The target is an alpha-macroglobulin-like TED domain-containing protein from Tetrapoda.

Target sequence: MMGAALQNIDRLLAMPHGCGEQNMVRFAPNIYIQQYLEKSGQLTPEIRDKAQGFLKSGYQRELKYKHDDGSYSAFGKSDATGNTWLTAFVVKCFGQARPYIFIDQQHIEDALKWLQQHQMESGCFQSVGKLLNNALQV

Starting nanobody, numbered sequentially along the chain: EVQLVESGGGLVQAGGSLRLSCAASGSDISKVGIGWYRQAPGKQRVVVASIYAGGGTDYSNSVKGRFTISRDNAKNTVYLQMNSLKPEDTAVYYCWLQSYGISQYWGQGTQVTVSS

Computed backbone of the complex, before any changes:
């Protein structure tokens, strides 16, 4: 039994908001908490609908921070270029959200193409690419 | 390999009902997003209804209150109950599935024709 600390975990579900970075940091817990409650048999229709609504809102908001080349950044097109760690984080989160909300595949494909083009410029991207490959082997 | 097979389409008079079925294989529908798109003649394919892991549903405004999506996990089959059909509902209806990552799949489509 997990204990009292987990009895109110659904209160961690929250509406994503803010710039591209803040929005995604607030988006991700809605996936993880929903996954936990689902696996533990504790996902009620009320909690599910709340999580779904927050994921849909966060998905649409993050698209405002998408560049024409498929990358993402904290302030979107107001930034000169996309941000590698944020773009990778978006790909991970959107892919993980697809069982729970509609996610247009093109956004993920655009972001992956951009990340692959920038892999040689950032050592950090190399580990993200391997993680995505492992996740697709389920 | 994931396969989606639609059935249940046909010709029906306005005000009538139809129930579409989509039998899935190669994927556990309890763990994916699955649902229905439709394509009216000369128009783009648009979402109608979907059901997601955990049981959450979504409906387009044009069908809300008239259509109901459901699933039978034991049969790995999703259903679209279409009531109070209108001529505007005439379209090819496609079953559609999205899973973790970037995988998505489409059925062959089934024709629904609503006569006035």
């Amino acid at each position: 039994m997990m204990g009292a600390a987990l009895q109110n975990i659904d209160r961690l579900l929250a509406m994503p908001h803010g710039c591209g970075e803040q929005n995604m940091v607030r988006f991700a817990p809605n996936i993880y908490i929903q996954q936990y409650l689902e696996k533990s048999g504790q996902l009620t229709p009320e909690i599910r609908d709340k999580a779904q609504g927050f994921l849909k809102s966060g998905y649409q908001r993050e698209l405002k921070y998408k560049h024409d080349d498929g990358s993402y950044s904290a302030f979107g097109k107001s930034d000169a270029t996309g941000n590698t760690w944020l773009t990778a984080f978006v790909v991970k989160c959107f892919g993980q959200a697809r069982p729970y909300i509609f996610i247009d595949q093109q956004h993920i494909e655009d972001a992956l193409k951009w990340l692959q083009q920038h892999q040689m410029e950032s050592g950090c991207f190399q580990s993200v690419g391997k993680l995505l490959n492992n996740a697709l082997q389920v | 390999e994931v396969q989606l097979v639609e059935s249940g389409g046909g010709l029906v008079q306005a005000g009538g009902s139809l129930r579409l079925s989509c039998a899935a294989s190669g994927s556990d529908i309890s763990k994916v997003g699955i649902g229905w798109y439709r394509q009216a003649p000369g128009k783009q394919r648009v979402v109608v209804a979907s059901i997601y892991a955990g049981g959450g549903t979504d409906y387009s405004n044009s069908v809300k209150g008239r259509f109901t999506i459901s699933r039978d996990n034991a049969k790995n089959t999703v259903y679209l109950q279409m009531n109070s059909l209108k001529p505007e509902d005439t379209a090819v209806y496609y079953c559609w599935l999205q899973s973790y990552g970037i995988s998505q799949y489409w059925g062959q489509g089934t024709q629904v024709t609503v006569s006035s």

All structures and outcomes here are computed predictions, untested by experiment.

## Round 1: Gly33 and Tyr52

The binder's Gly33 (CDR1) and Tyr52 (CDR2) both change to Ala. Gly33 only grazes the target, while Tyr52 lies against target Pro99, Tyr100, Ile101 and Phe102 and hydrogen-bonds to the Phe102 backbone.

The pair is predicted to diminish binding, so the starting design remains the reference. Ala33 gains a backbone hydrogen bond with target Pro99, but Ala52 reaches only target Tyr100. The lost ring probably outweighs the gain.

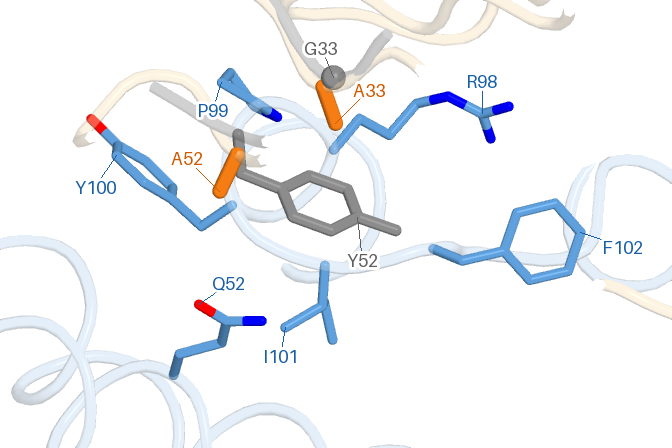
Tyr52 to Ala and Gly33 to Ala beside target residues 98–102, with old side chains gray, new ones orange and the target blue. Here and below, any dashes link polar atoms that lie close in one sampled model; the text counts only contacts that most of the models share.

## Round 2: Gly56, Tyr100 and Gly101

The binder takes Gly56 to Asn in CDR2, plus Tyr100 to Trp and Gly101 to Asp in CDR3. Gly56 brushes target Arg48 and Gln52, Tyr100 rests on target Gly95, Gln96 and Ala135, and Gly101 makes backbone hydrogen bonds to target Gly95 and Arg98.

Together they are predicted to diminish binding sharply and are dropped. No reliable complex emerges, so contacts cannot identify the cause.

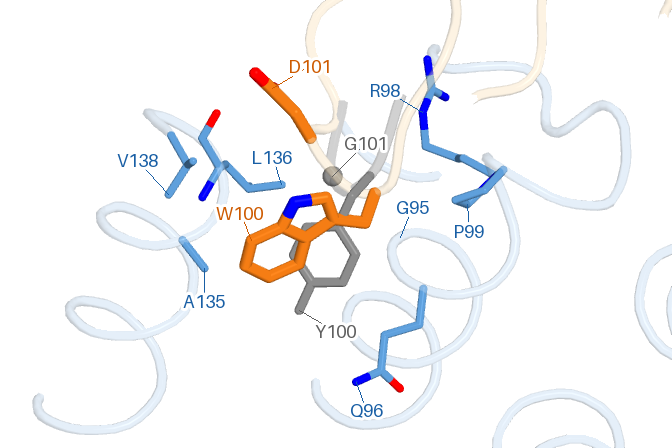
Tyr100 to Trp and Gly101 to Asp near target Gly95, Gln96 and Arg98.

## Round 3: Gly101

Binder Gly101, whose backbone bonds to target Gly95 and Arg98, changes to Lys.

Predicted binding is essentially unchanged, and the reference stays. Lys101 loses those bonds and only skims target Arg98 and Val138, suggesting that the bonds are dispensable here.

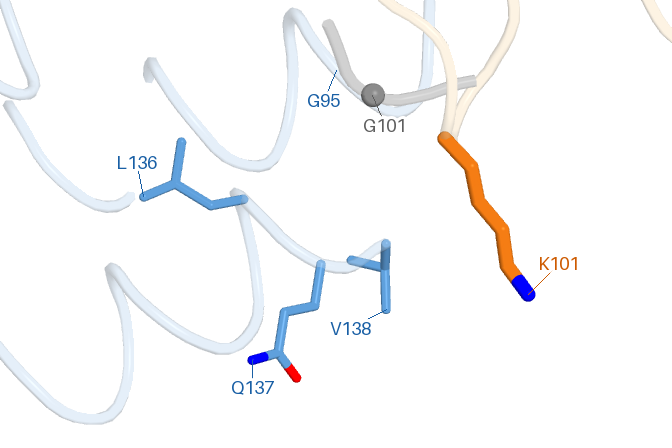
Gly101 to Lys near target Gly95 and Val138.

## Round 4: Ala53, Gly54 and Tyr100

The binder's mutations are Ala53 to Asn, Gly54 to Lys and Tyr100 to Gln. In CDR2, Ala53 touches target Pro99 and Tyr100, and the Gly54 backbone bonds to target Glu38 and Arg48. Binder Tyr100 sits against target Gly95, Gln96 and Ala135.

This set is predicted to diminish binding greatly and is discarded. The binder has no dependable placement. Lysine might be repelled by target Arg48, but no mutation can be singled out.

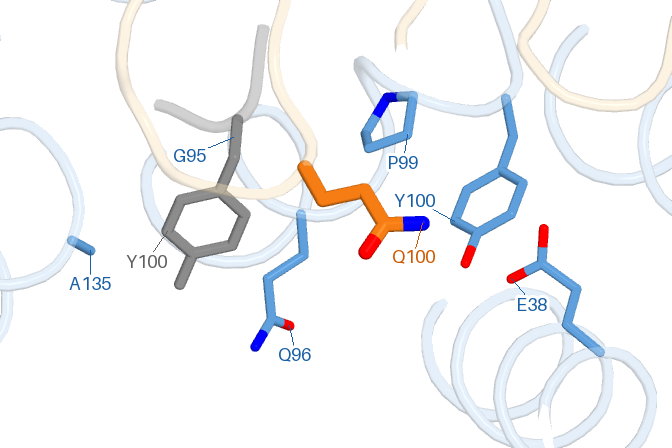
Tyr100 to Gln near target Gly95, Gln96 and Ala135.

## Round 5: Gly56

Binder Gly56, in faint contact with target Arg48 and Gln52, changes to Arg.

Predicted binding holds level, and the reference keeps glycine. Arg56 lies along target Asp49 and Gln52 and hydrogen-bonds to the latter. Contacts lost in CDR3, including binder Gln104's bond to target Gln105, may offset this.

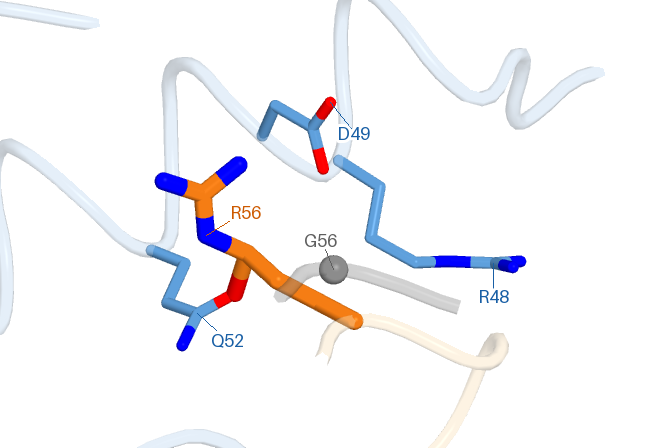
Gly56 to Arg beside target Arg48, Asp49 and Gln52.

## Round 6: Tyr52

Binder Tyr52 to Phe removes the hydroxyl from the ring covering target residues 99–102, which also bonds to the target's Phe102 backbone.

The mutation is predicted to boost binding, and this design becomes the reference. The hydrogen bond goes, but the ring keeps its packing, and binder Val47 and Gln98 now touch target Phe102. Burying a hydroxyl costs its contact with water, so this hydrophobic patch may prefer a plain ring.

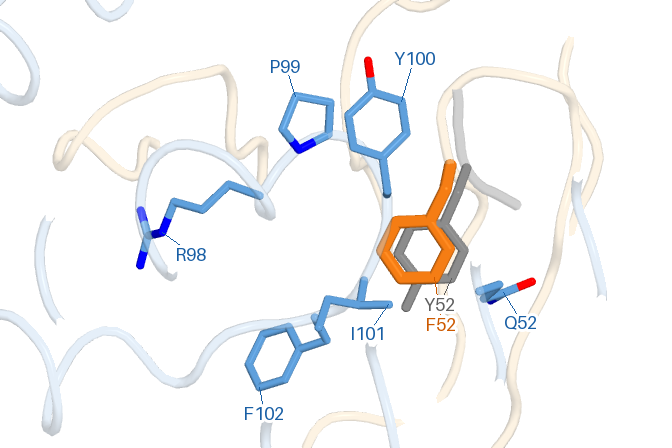
Tyr52 to Phe against target Pro99, Tyr100, Ile101 and Phe102.

## Round 7: Ala53 and Gly56

Binder Ala53 and Gly56 both change to Arg. Ala53 touches target Pro99 and Tyr100, with a backbone bond to Pro99, while Gly56 hardly reaches target Arg48 and Gln52.

A boost in binding is predicted, and both arginines enter the reference. Arg53 keeps alanine's contacts and adds a salt bridge to target Glu38 and a backbone bond to target Gln52. Arg56 stretches along target Arg48, Asp49 and Gln52, bonding to Gln52 and the target's Tyr100 backbone. Arg56 alone was neutral earlier, so the salt bridge is a plausible contributor, though the arginines may work together.

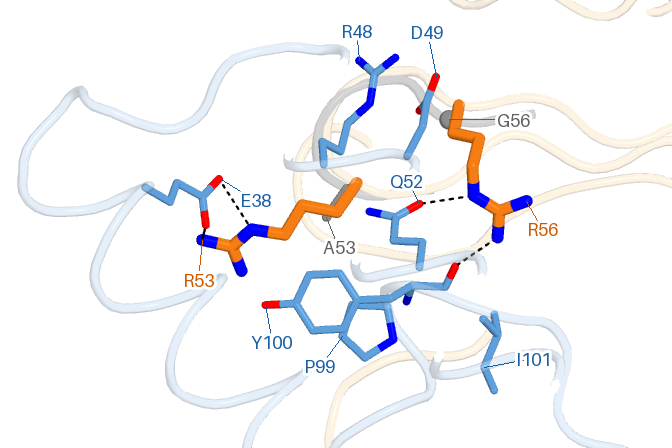
Ala53 to Arg and Gly56 to Arg near target Glu38, Asp49, Gln52 and Tyr100.

## Round 8: Phe52 and Gly54

The binder takes Phe52 to Tyr and Gly54 to Pro. Phe52 covers target residues 99–102, and the Gly54 backbone bonds to target Arg48.

The prediction is steeply diminished binding, and neither mutation is kept. No trustworthy complex forms in the model. Proline's rigid backbone may distort CDR2, though the hydroxyl could also contribute.

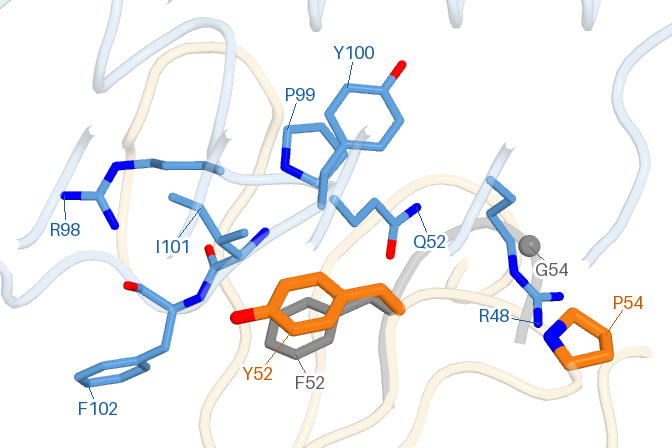
Phe52 to Tyr and Gly54 to Pro, overlaid on the reference's pose, near target Arg48 and residues 98–102.

## Round 9: Phe52

Binder Phe52, packed against target residues 99–102, changes to Tyr on its own.

This is predicted to diminish binding greatly, so Phe52 stays. Tyrosine regains its bond to the target's Phe102 backbone, but binder Gln98 loses contact with that residue, and binder Arg56 sits close to the like-charged target Lys56. That repulsion may add to the cost of burying the hydroxyl.

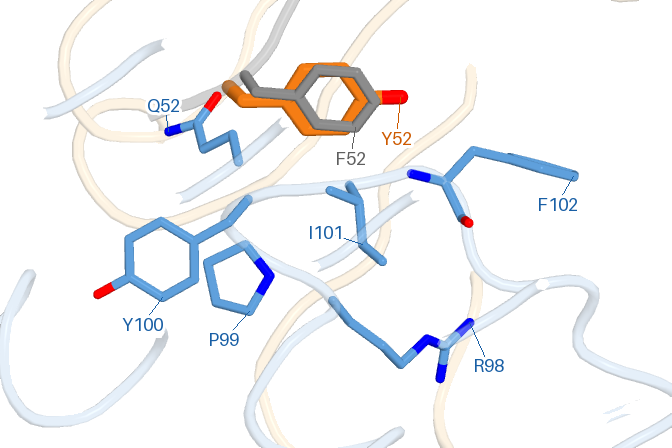
Phe52 to Tyr beside target Pro99, Tyr100, Ile101 and Phe102.

## Round 10: Gln98 and Tyr100

In CDR3, Gln98 changes to Tyr and Tyr100 to Thr. Gln98 hydrogen-bonds to target Arg98 and to the backbones of target Arg98, Ile101 and Ile103. Tyr100 touches and bonds to target Gln96.

Binding is predicted to diminish substantially, and the pair is set aside. Tyr98 packs against the target but keeps only the Ile103 bond, while Thr100 makes no lasting contact. Losing glutamine's amide, which both donates and accepts hydrogen bonds, is a likely cause.

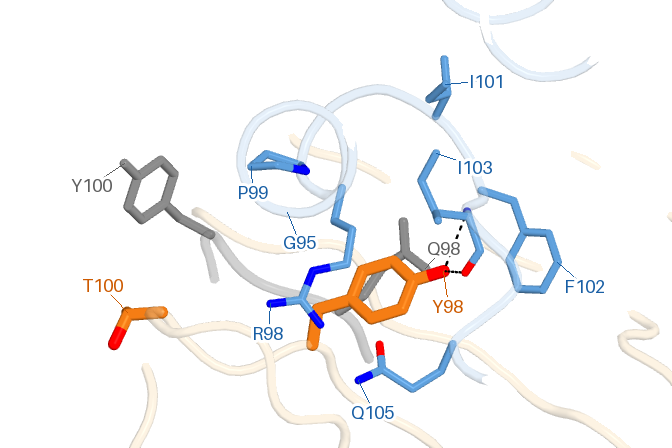
Gln98 to Tyr and Tyr100 to Thr near target Arg98, Ile101, Phe102 and Ile103.

## Round 11: Arg56

Binder Arg56 changes to Lys. The arginine lines target Arg48, Asp49 and Gln52, bonding to Gln52 and the target's Tyr100 backbone.

The swap is predicted to diminish binding markedly, so arginine stays. Lysine preserves the charge and packing but loses the hydrogen bonds, suggesting that arginine's broad guanidinium group matters more than charge alone.

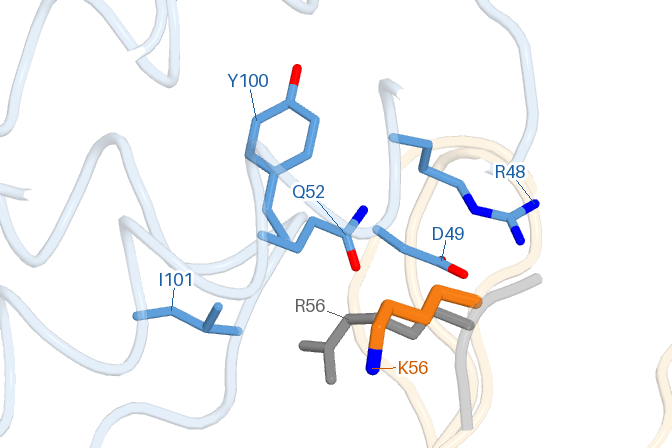
Arg56 to Lys near target Asp49, Gln52 and Tyr100.

## Round 12: Gly54, Ser99 and Ile102

The binder takes Gly54 to Asn, Ser99 to Gly and Ile102 to Gly. Gly54 bonds to target Arg48, and Ser99 makes only glancing contact. Ile102, in CDR3, nestles against target Ile108, Leu112 and Ala135, with a backbone bond to target Gln105.

Predicted binding diminishes heavily, and the reference stands. Asn54 adds a bond to target Gln34, but Gly99 and Gly102 scarcely engage, and binder Arg53, Arg56 and Gln98 lose bonds. An uncovered hydrophobic patch and a floppier CDR3 could both be responsible.

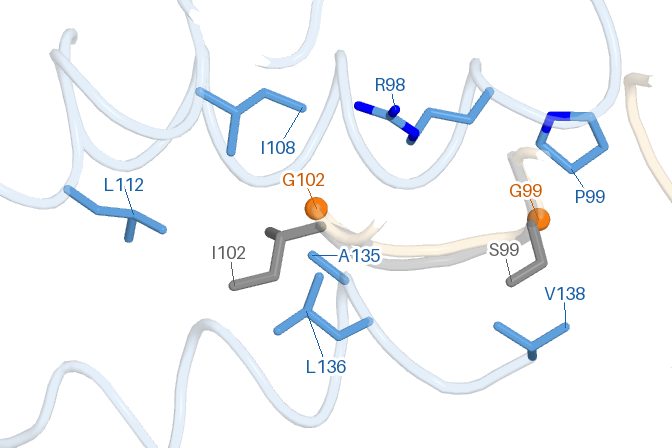
Ile102 to Gly and Ser99 to Gly near target Arg98, Ile108 and Leu112.

## Round 13: Ile102

Binder Ile102, resting on target Ile108, Leu112 and Ala135, changes to Leu.

Little change in binding is predicted, and the reference retains isoleucine. Leucine trades target Ala135 for Val91 and keeps the other contacts, so the patch seems to accept either shape.

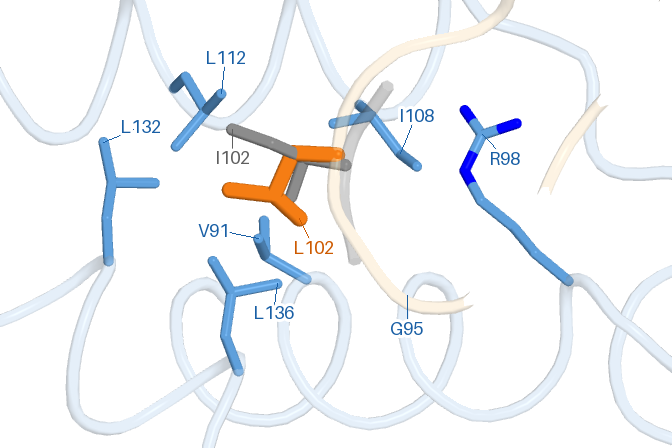
Ile102 to Leu among target Val91, Ile108 and Leu112.

## Round 14: Arg56 and Ile102

The binder takes Arg56 to Thr and Ile102 to Val. Arg56 spans target Arg48, Asp49, Gln52 and Tyr100, while Ile102 contacts target Ile108, Leu112 and Ala135.

These mutations are predicted to diminish binding and are not carried forward. Thr56 bonds to target Asp49 and Gln52 but lacks arginine's packing and its bond to target Tyr100. Val102 no longer reaches target Ala135. Shorter reach at either position could explain the loss.

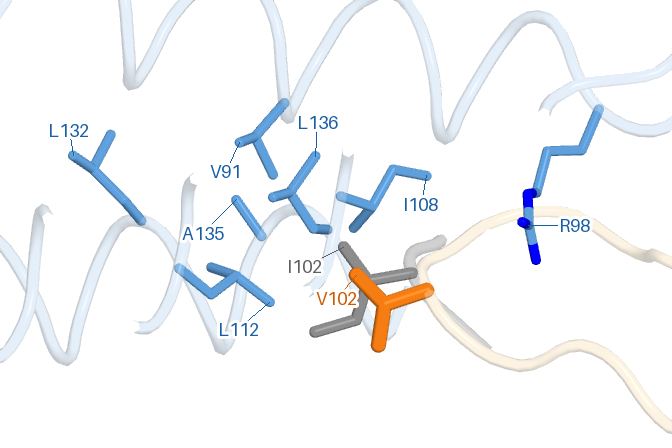
Ile102 to Val near target Ile108, Leu112 and Ala135.

## Round 15: Asp58, Tyr100 and Ile102

The binder's mutations are Asp58 to Glu, Tyr100 to Thr and Ile102 to Leu. Asp58, in CDR2, forms a salt bridge with target Lys56. Tyr100 bonds to target Gln96, and Ile102 sits on target Ile108, Leu112 and Ala135.

The combination is predicted to boost binding and becomes the reference. The longer Glu58 keeps the salt bridge and also packs against target Lys56. Leu102 meets target Val91, Ile108, Leu112 and Leu136, while Thr100 makes only light contact. Leucine alone was neutral, so the gain probably involves the other mutations, but their shares are unknown.

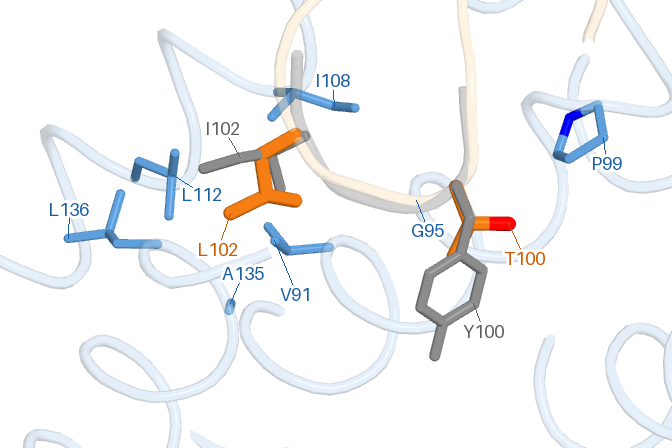
Ile102 to Leu and Tyr100 to Thr near target Val91, Gly95, Ile108, Leu112 and Leu136.

## What the predictions favor

The best design carries Phe52, Arg53, Arg56, Glu58, Thr100 and Leu102, and is predicted to bind far better than the start, with a confidently modelled interface.

Final sequence: EVQLVESGGGLVQAGGSLRLSCAASGSDISKVGIGWYRQAPGKQRVVVASIFRGGRTEYSNSVKGRFTISRDNAKNTVYLQMNSLKPEDTAVYYCWLQSTGLSQYWGQGTQVTVSS

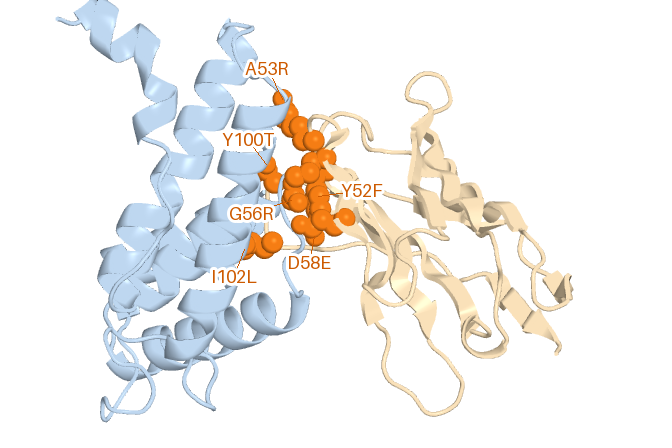
The final complex, with the target pale blue, the binder pale orange and side chains that differ from the start as orange spheres.

The predictions favor a hydroxyl-free aromatic ring at binder position 52 over the target's 99–102 loop, with binder Val47 and Trp96 also against target Phe102. Around it they favor long, charged binder side chains: Arg53 facing target Glu38, Arg56 reaching target Gln52 and Tyr100, and Glu58 meeting target Lys56. In CDR3, they favor Gln98 bonding to the target loop's backbone, and Leu or Ile at 102 covering target Ile108 and Leu112. Binder position 100 appears not to need a ring.

In the improved binder, the predictions argue against Tyr at 52 and Lys at 56. Replacing its Gly54 or Gln98, or shrinking residue 102, also looks risky, though those changes were tested only alongside others.